# Fitting a minibinder to a MerR-type helix-turn-helix protein

How does a small protein cover a surface that mixes charged side chains with aromatic rings and aliphatic groups? Nonpolar surface favors burial, whereas a charge taken out of water needs a partner in return. The target here, an HTH merR-type domain-containing protein from the Terrabacteria group, poses this problem to a 76-residue minibinder made of two helices joined by a loop.

Target sequence: MAGLTIRAVSRRSGLSEPTLRYYEQVGLLGPVERDPSSGHRRYREDDLDTAQVLACLRAAGMSIDDMRTYQANRARGHEAAGEQRDLLLRHAEKIEDRIAALRVHLEYLHAKAALWDARDHGDAVAEDEANQRVQRMYPRLEEVILG

Starting binder: SPLEAKKAEIEEEIRVSFEKMSKAEWAAVAEAEDEEGGNGGFTRAELEAELLQAVRENNQKKYDALSTIDILLNRQ

This is the structural model for those sequences.
């Protein structure tokens, strides 16, 4: 009757108990064995390893559909190694694009903060400069959204 | 406006994503046995909260884009 409880897997993976159940329901994890007498989930070490992998992919922002592809490739082992590499690299590109967009947001925040700093100090020259900086950010934000 | 059109497009994509994931989750819940214990003791509200969290995570880029559009629509 060796196995881990859902609570133990939740603590060790960082995934909530409802998330673990949902991932099993959608085929990312399991099927997980049930204790014949209690009916409670009994996780093997493989299940915990899988839950920990899924937690990392979730933390990296991978979609449910991409996680399915990842798990299908993982089950195929070395035969799918190139596909697994390419999947991860495509996701890395999505992360790079998001970082670039967040940097534009960061610049906007700094420009807005400079505007309010100038207002706080009553510095009309600095206020005009900061306002121009904010105005220049709007086309860049639009480019990120509209393409 | 182009920004309002883009916002509506993204909101519709999120709505469709929610509807799709909600169907999958509720189909699984409908197959669960009996009462409280059938889904590990979670209430309907708890399952709905988990679904909303999953939709948000699955659509994080879209939610980021909506925030940017809001900044642009409210520029002064």
């Amino acid at each position: 009757m060796a196995g881990l409880t859902i609570r133990a897997v939740s603590r060790r993976s960082g995934l909530s108990e409802p998330t673990l159940r949902y991932y099993e329901q959608v085929g990312l994890l399991g099927p997980v064995e049930r204790d014949p007498s209690s009916g409670h989930r009994r996780y093997r070490e493989d299940d915990l390893d899988t839950a920990q992998v899924l937690a990392c992919l979730r933390a990296a922002g991978m979609s449910i559909d991409d996680m399915r592809t990842y798990q299908a490739n993982r089950a195929r082992g070395h035969e799918a190694a190139g596909e697994q590499r390419d999947l991860l690299l495509r996701h890395a590109e999505k992360i790079e694009d998001r970082i670039a967009a967040l940097r534009v947001h960061l610049e906007y925040l700094h420009a807005k903060a400079a505007l309010w700093d100038a207002r706080d100090h009553g510095d009309a020259v600095a206020e005009d400069e900061a306002n121009q900086r904010v105005q220049r950010m709007y086309p860049r934000l639009e480019e990120v959204i509209l393409g | 406006s182009p920004l309002e059109a883009k916002k509506a497009e993204i909101e519709e994509e999120i709505r469709v994503s929610f509807e799709k994931m909600s169907k999958a989750e509720w189909a699984a819940v409908a197959e669960a046995e009996d009462e409280e214990g059938g889904n590990g003791g979670f209430t309907r509200a708890e399952l709905e909260a988990e679904l909303l969290q999953a939709v948000r995570e699955n659509n994080q880029k879209k939610y980021d884009a909506l925030s940017t559009i809001d900044i642009l629509l409210n520029r002064q």

All structures and binding outcomes described here are computational estimates, and none has been measured. Each design is made from the incumbent, the best binder so far, and replacements always refer to binder positions.

## Met21→Tyr

Met21, in the binder's first helix, rests against target Tyr22. Replacing it with tyrosine is predicted to be harmless, and the starting binder remains the incumbent. The new ring also meets Tyr22, while binder Leu47 picks up target Pro18. Either side chain seems able to supply the contact.

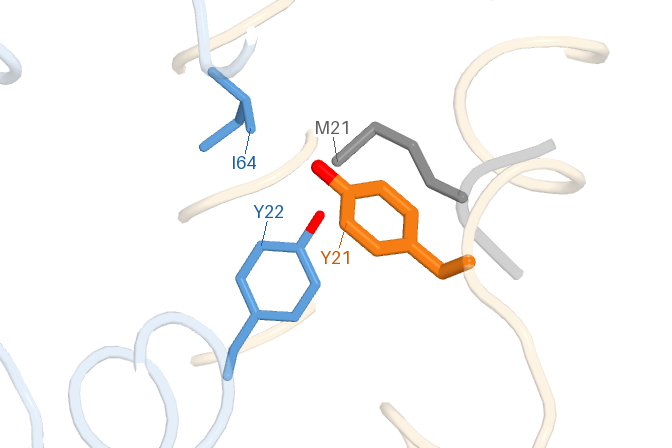
Met21→Tyr beside target Tyr22 and Ile64, with the old side chain gray, the new one orange and target residues blue. Each close-up shows one of several predicted models, with close polar atoms joined by dashes; the text follows the consensus of the predictions, so the two can differ.

## Ile71→Thr

In the second helix, Ile71 lies against target Tyr108. Threonine brings no predicted change and is not kept. Although smaller and more polar, it still reaches Tyr108, which suggests that this contact does not need all of isoleucine's hydrocarbon.

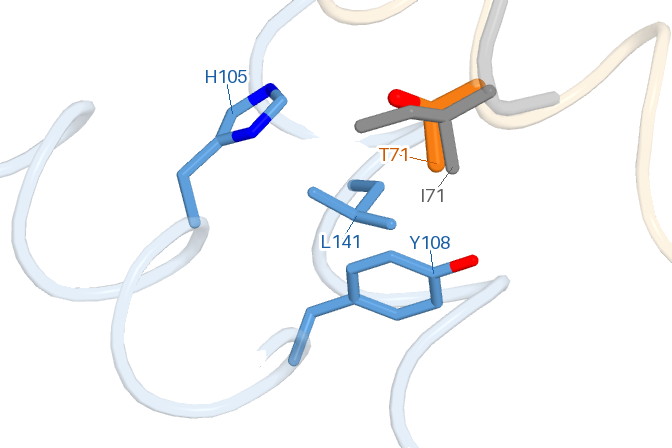
Ile71→Thr with target His105, Tyr108 and Leu141.

## Phe42→Met

The binder's loop places Phe42 against target Glu17, Pro18 and Arg21. With methionine there, the design is about as likely to bind, by the model, so the incumbent stands. Only the Pro18 contact survives, implying that the others contribute little.

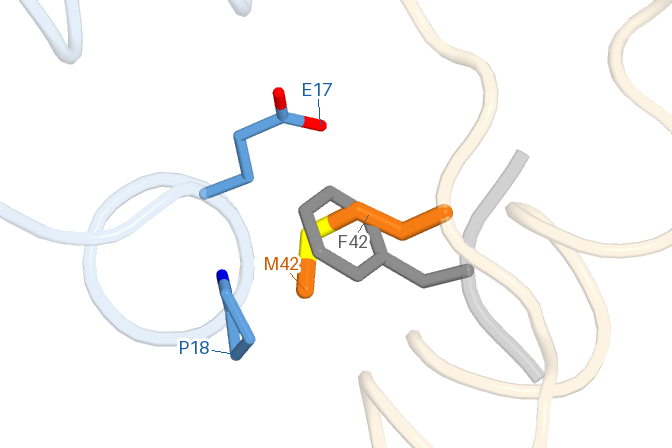
Phe42→Met near target Glu17 and Pro18, with the old binder superposed on the new pose.

## Phe42→Leu

Leucine now replaces the same ring beside target Glu17, Pro18 and Arg21. The prediction is unchanged, and phenylalanine stays. Leu42 touches just Pro18, while binder Glu35 gains a salt bridge to target Arg21 and contacts with His40 and the Arg41 backbone. These may compensate, or a nonpolar group over the proline may be enough.

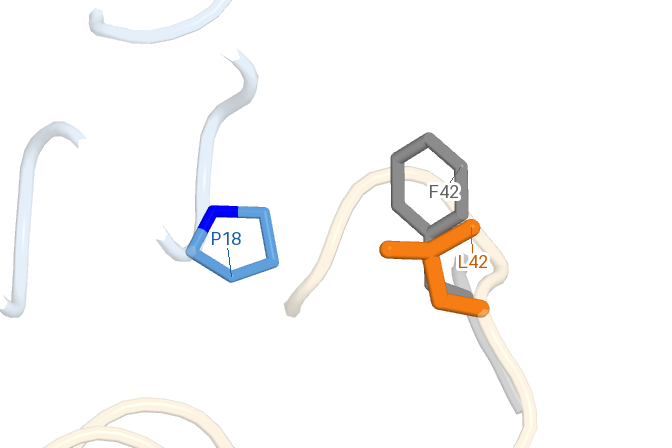
Phe42→Leu at target Pro18, with the old binder overlaid on the new pose.

## Asp64→Arg

Asp64, in the second helix, forms a salt bridge with target Arg98, and arginine reverses its charge. The result is neither a predicted gain nor a loss, and aspartate is retained. The model cannot place this design reliably, so its contacts offer no explanation for the tolerance.

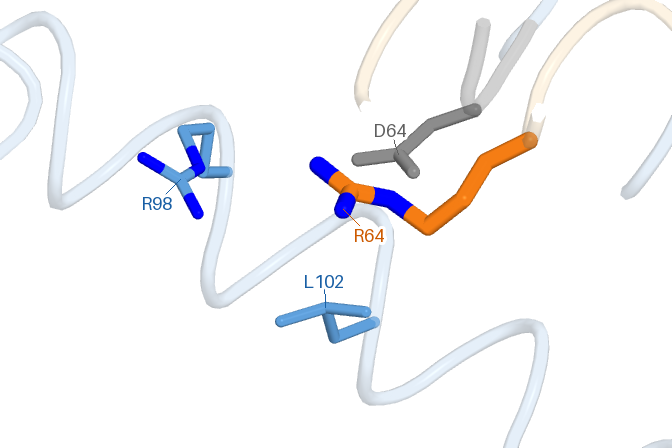
Asp64→Arg with target Arg98 and Leu102.

## Ala54→Leu

Ala54, also in the second helix, only grazes target Tyr22. Leucine is predicted to be helpful, and this design becomes the incumbent. Leu54 reaches target Thr19, Tyr22 and Arg58, and binder Leu47 settles against target Pro18. The larger side chain probably fills space that a methyl group leaves open, shielding part of the tyrosine ring from water.

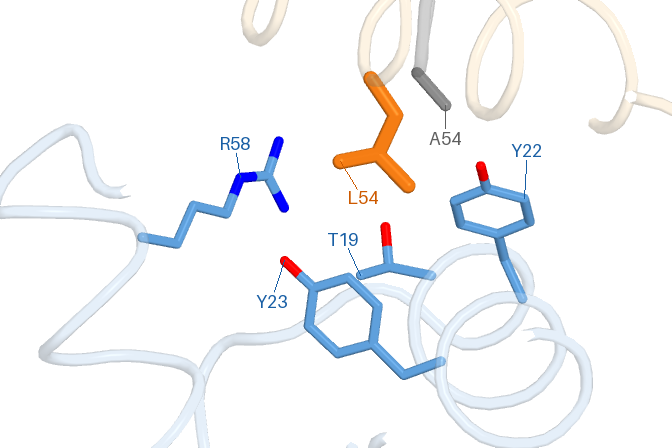
Ala54→Leu among target Thr19, Tyr22, Tyr23 and Arg58.

## Leu54→Trp/Leu72→Lys/Arg75→Tyr

Leu54 contacts target Thr19, Tyr22 and Arg58. Near the binder's C terminus, Leu72 meets target Tyr138, Leu141 and Glu142, and binder Arg75 also leans on Tyr138. Replacing all three gives a large predicted loss, leaving the incumbent in place.

No dependable pose emerges. Tryptophan might be too bulky, or lysine might bring a charge onto nonpolar surface, but the effects of the three cannot be separated.

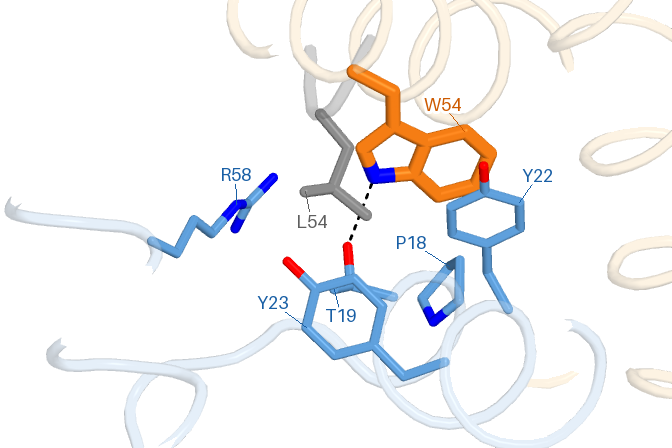
Leu54→Trp with target Pro18, Thr19, Tyr22, Tyr23 and Arg58.

## Glu25→Leu/Ala32→Glu/Glu57→Gln

Glu25 in the first helix has no consistent partner, Ala32 in the loop brushes target Arg21, and Glu57 in the second helix pairs with target Arg58. The combined design is far more likely to bind, by the model, and all three replacements carry forward.

Leu25 covers target Pro18 and Tyr22. Glu32 lies along target Arg21 and forms a salt bridge with Arg41, while Gln57 touches target Arg58 and Ile64 and hydrogen-bonds to the Met62 backbone. Other contacts shift too: binder Ala28 gains target Arg21 and Gln25, and binder Leu54 loses target Thr19. New nonpolar burial at position 25 is a plausible contributor, though no replacement is isolated.

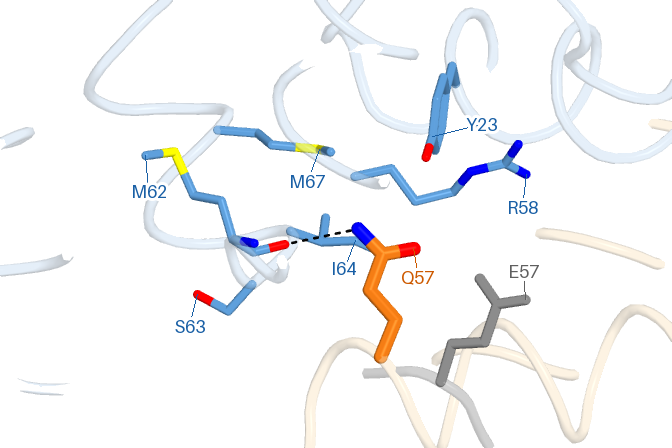
Glu57→Gln near target Arg58, Met62 and Ile64.

## Ala27→Val/Ala28→Ile/Ala65→Ile

Three helical alanines become branched residues. Ala27 skims target Gln25, Ala28 sits against target Arg21 and Gln25, and Ala65 just reaches target Ile145. The set is predicted to be very harmful and is dropped.

Ile28 and Ile65 contact those same partners, and Val27 has no lasting one. Among other shifts, binder Leu25 loses target Tyr22 and binder Gln57 stops packing against target Arg58. Added bulk may wedge the surfaces apart, and β-branched residues generally suit helices less well than alanine, but the individual effects are unknown.

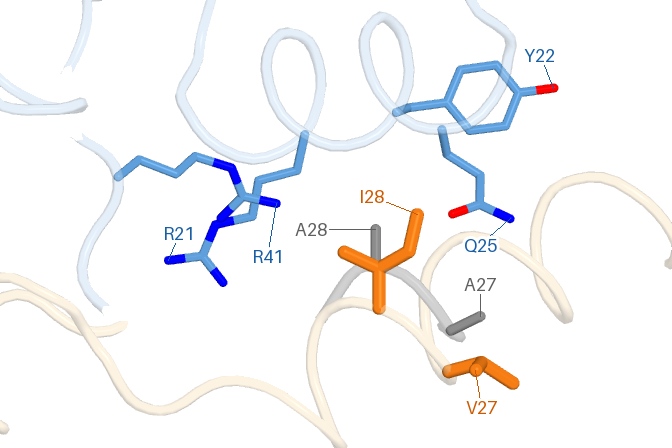
Ala28→Ile and Ala27→Val with target Arg21, Tyr22, Gln25 and Arg41.

## Leu25→Phe

Leu25 lies over target Pro18 and Tyr22. Phenylalanine produces a predicted gain and joins the incumbent. It keeps both partners, and its flat ring probably suits them better, since aromatic faces associate well with proline and tyrosine. Nearby, binder Gln57 exchanges its contacts with target Met62 and Ile64 for a hydrogen bond to Arg58.

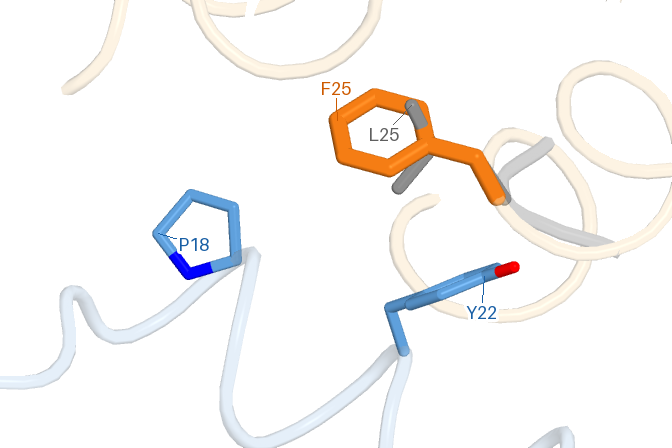
Leu25→Phe against target Pro18 and Tyr22.

## Lys61→Glu

Lys61, in the second helix, makes only glancing contact with target Gly147. Reversing its charge is predicted to be harmless, and the incumbent is unchanged. Glu61 touches target Lys94 without a salt bridge, so the opposite charges may be too loosely paired to matter.

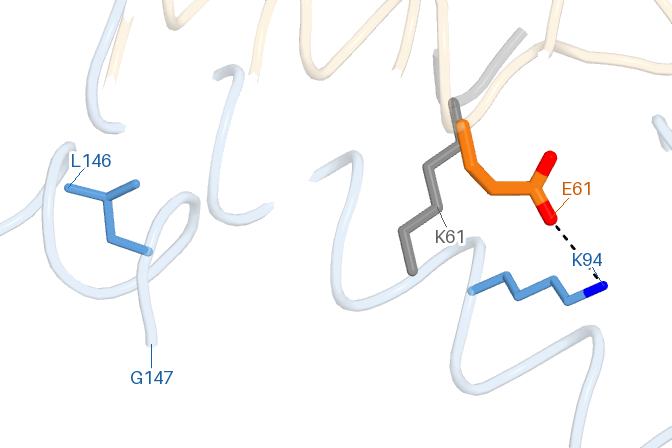
Lys61→Glu near target Lys94, Leu146 and Gly147.

## Glu31→Asp/Glu32→Ala/Gln57→Glu

In the incumbent's loop, Glu31 forms salt bridges with target Arg34 and Arg41, while Glu32 now only grazes target Arg21. Gln57 hydrogen-bonds to target Arg58. Shortening the first and returning the other two to their starting identities makes the design more likely to bind, by the model. It takes over as incumbent.

Asp31 holds both arginines, Ala32 has no regular partner, and Glu57 restores the salt bridge to Arg58. Binder Asn39 adds a hydrogen bond to target Arg21. Better placement of negative charge may explain the result, but the credit belongs to the set.

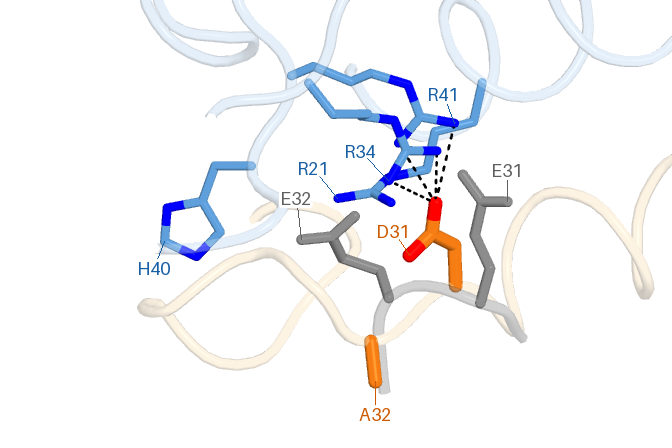
Glu31→Asp and Glu32→Ala with target Arg21, Arg34, His40 and Arg41.

## Ala28→Lys

Ala28 fits against target Arg21 and Gln25. Lysine here is a predicted loss, so alanine stays. Lys28 keeps both contacts but brings a positive charge close to target Arg41. Repulsion is a likely factor, and crowding would also fit the earlier design containing Ile28.

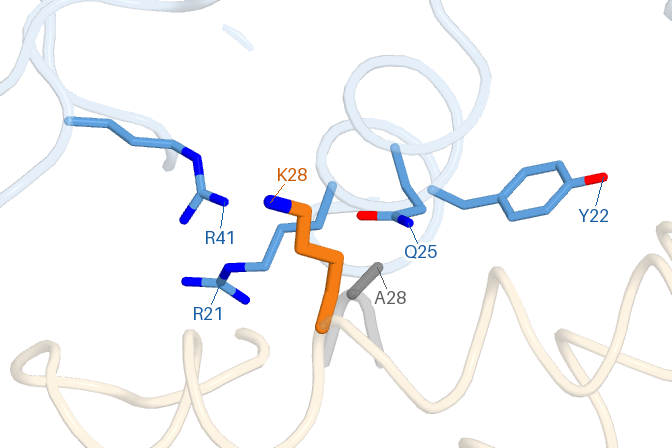
Ala28→Lys among target Arg21, Tyr22, Gln25 and Arg41.

## Thr68→Ile

Thr68, in the second helix, hydrogen-bonds to target His105 and touches Leu141, Val144 and Ile145. Isoleucine leaves the prediction level and is not adopted. It retains Leu141 and Ile145, while binder Ile71 gains contact with target His105. Nonpolar packing may offset the missing hydrogen bond.

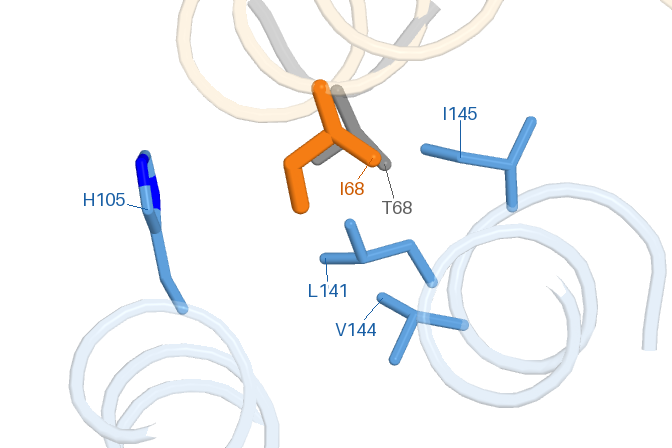
Thr68→Ile with target His105, Leu141, Val144 and Ile145.

## Glu33→Arg

Loop residue Glu33 scarcely reaches target Arg21. With arginine, binding is about equally likely, by the model, and the incumbent stands. Arg33 finds no stable partner, so its charge is presumably accommodated by water.

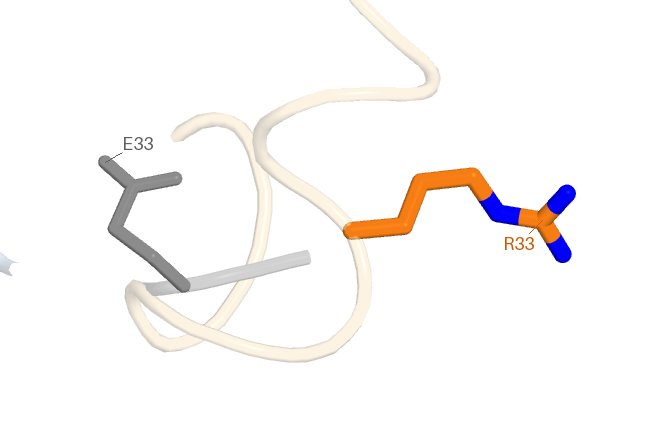
Glu33→Arg with the old binder superposed on the new pose and no target residue near enough to draw.

## Leu72→Ile

Leu72 nestles among target Tyr138, Leu141 and Glu142. Its isomer is predicted to be harmless, though it is not carried forward. Ile72 keeps the latter two partners and loses Tyr138, suggesting some latitude in side-chain shape.

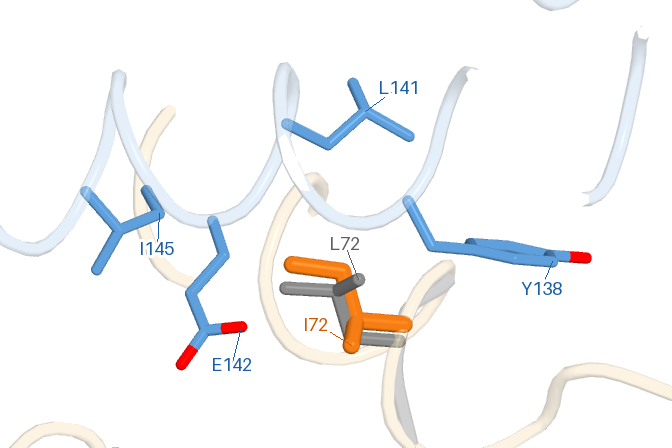
Leu72→Ile beside target Tyr138, Leu141, Glu142 and Ile145.

## Ile69→Val

Ile69, in the second helix, contacts target Ile145. Trimming it to valine makes no predicted difference, and isoleucine remains. Val69 still meets Ile145, so the extra carbon appears dispensable. Elsewhere, binder Glu33 gains a salt bridge with target Arg34.

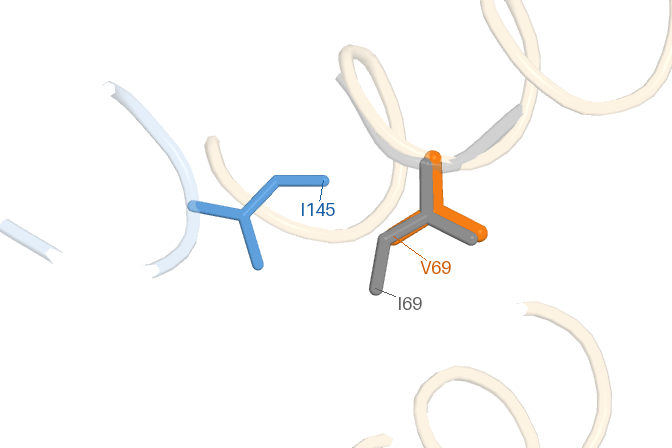
Ile69→Val next to target Ile145.

## Ile69→Leu

Leucine moves the branch point of the same side chain facing target Ile145. The predicted effect is neutral, and the incumbent holds. Leu69 preserves the contact, and binder Lys6 also reaches Ile145. Together with valine, this suggests that several aliphatic shapes serve equally well.

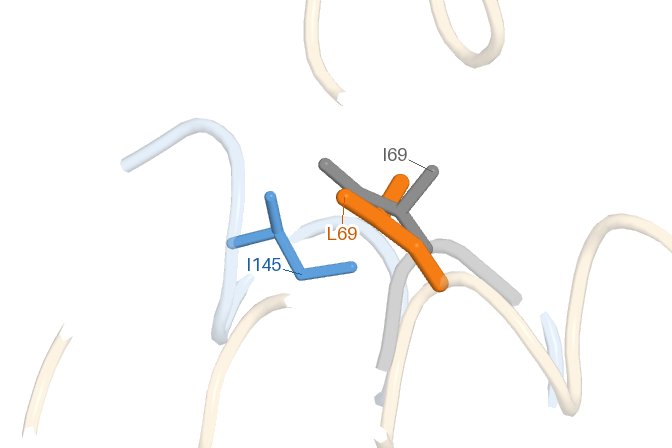
Ile69→Leu next to target Ile145.

## Met21→Tyr/Gly40→Arg/Glu57→Tyr

Met21 now only brushes target Tyr22, the backbone of loop residue Gly40 hydrogen-bonds to target Glu17, and Glu57 pairs with target Arg58. With all three replaced, the design is less likely to bind, by the model, and is set aside.

Tyr21 meets target Ile64. Arg40 forms a salt bridge with target Glu17 but approaches the like-charged Arg7. Tyr57 gives up the ion pair for packing and backbone hydrogen bonds around target Arg58 and Met62. Because Tyr21 alone is neutral in the starting binder, suspicion falls on the two changes of charge, although neither is tested separately.

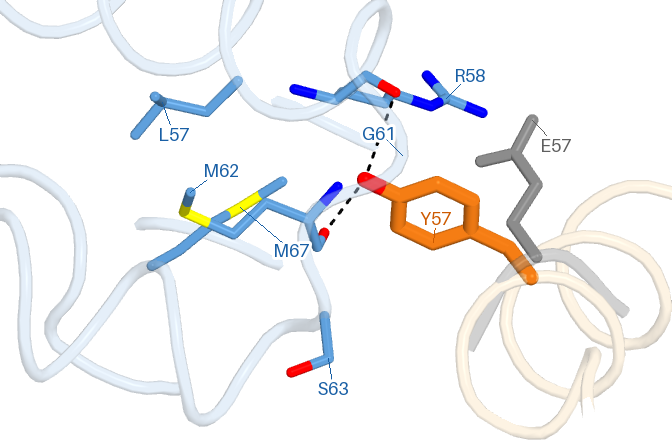
Glu57→Tyr with target Arg58, Gly61, Met62 and Met67.

## What the predictions favor

The best design overall is the incumbent established by Glu31→Asp/Glu32→Ala/Gln57→Glu. Its net difference from the start is Glu25→Phe/Glu31→Asp/Ala54→Leu, and it is far more likely to bind, by the model.

Final binder: SPLEAKKAEIEEEIRVSFEKMSKAFWAAVADAEDEEGGNGGFTRAELEAELLQLVRENNQKKYDALSTIDILLNRQ

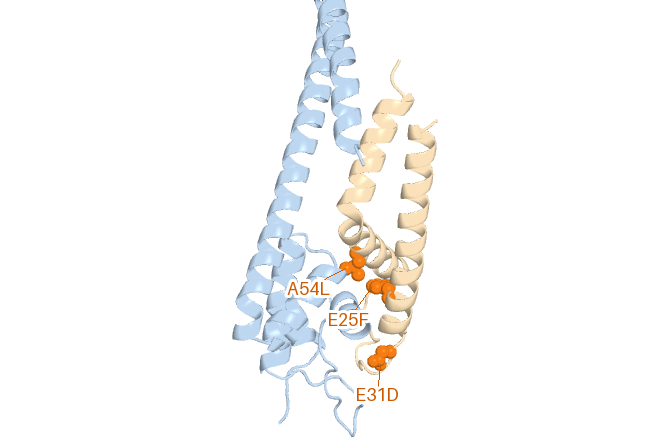
The final complex, with the target pale blue, the binder pale orange and side chains that differ from the start as orange spheres.

The predictions most clearly favor nonpolar cover over target Pro18 and Tyr22. Binder Phe25 and Leu54 supply it, and each gives a predicted gain as a single replacement. Beside them, binder position 28 does best as a small, uncharged alanine.

Around this patch, the favored design answers target arginines with acids: binder Asp31 pairs with Arg34 and Arg41, binder Glu36 with Arg7, and binder Glu57 with Arg58. Their separate contributions are unresolved, and not every salt bridge is needed, since binder Asp64 tolerates charge reversal.

Binder positions 68, 69, 71 and 72 cover a second patch around target Tyr108, Tyr138, Leu141 and Ile145. Medium-sized aliphatic residues suit it, as does threonine at 68 or 71, and the conservative exchanges tried there are predicted to be harmless.

The model argues against positive charge at binder position 28. With less certainty, because the evidence comes from combined replacements, it also discourages crowding the helical alanines, placing tryptophan at 54, lysine at 72 or arginine at 40, and putting tyrosine at 57 or 75.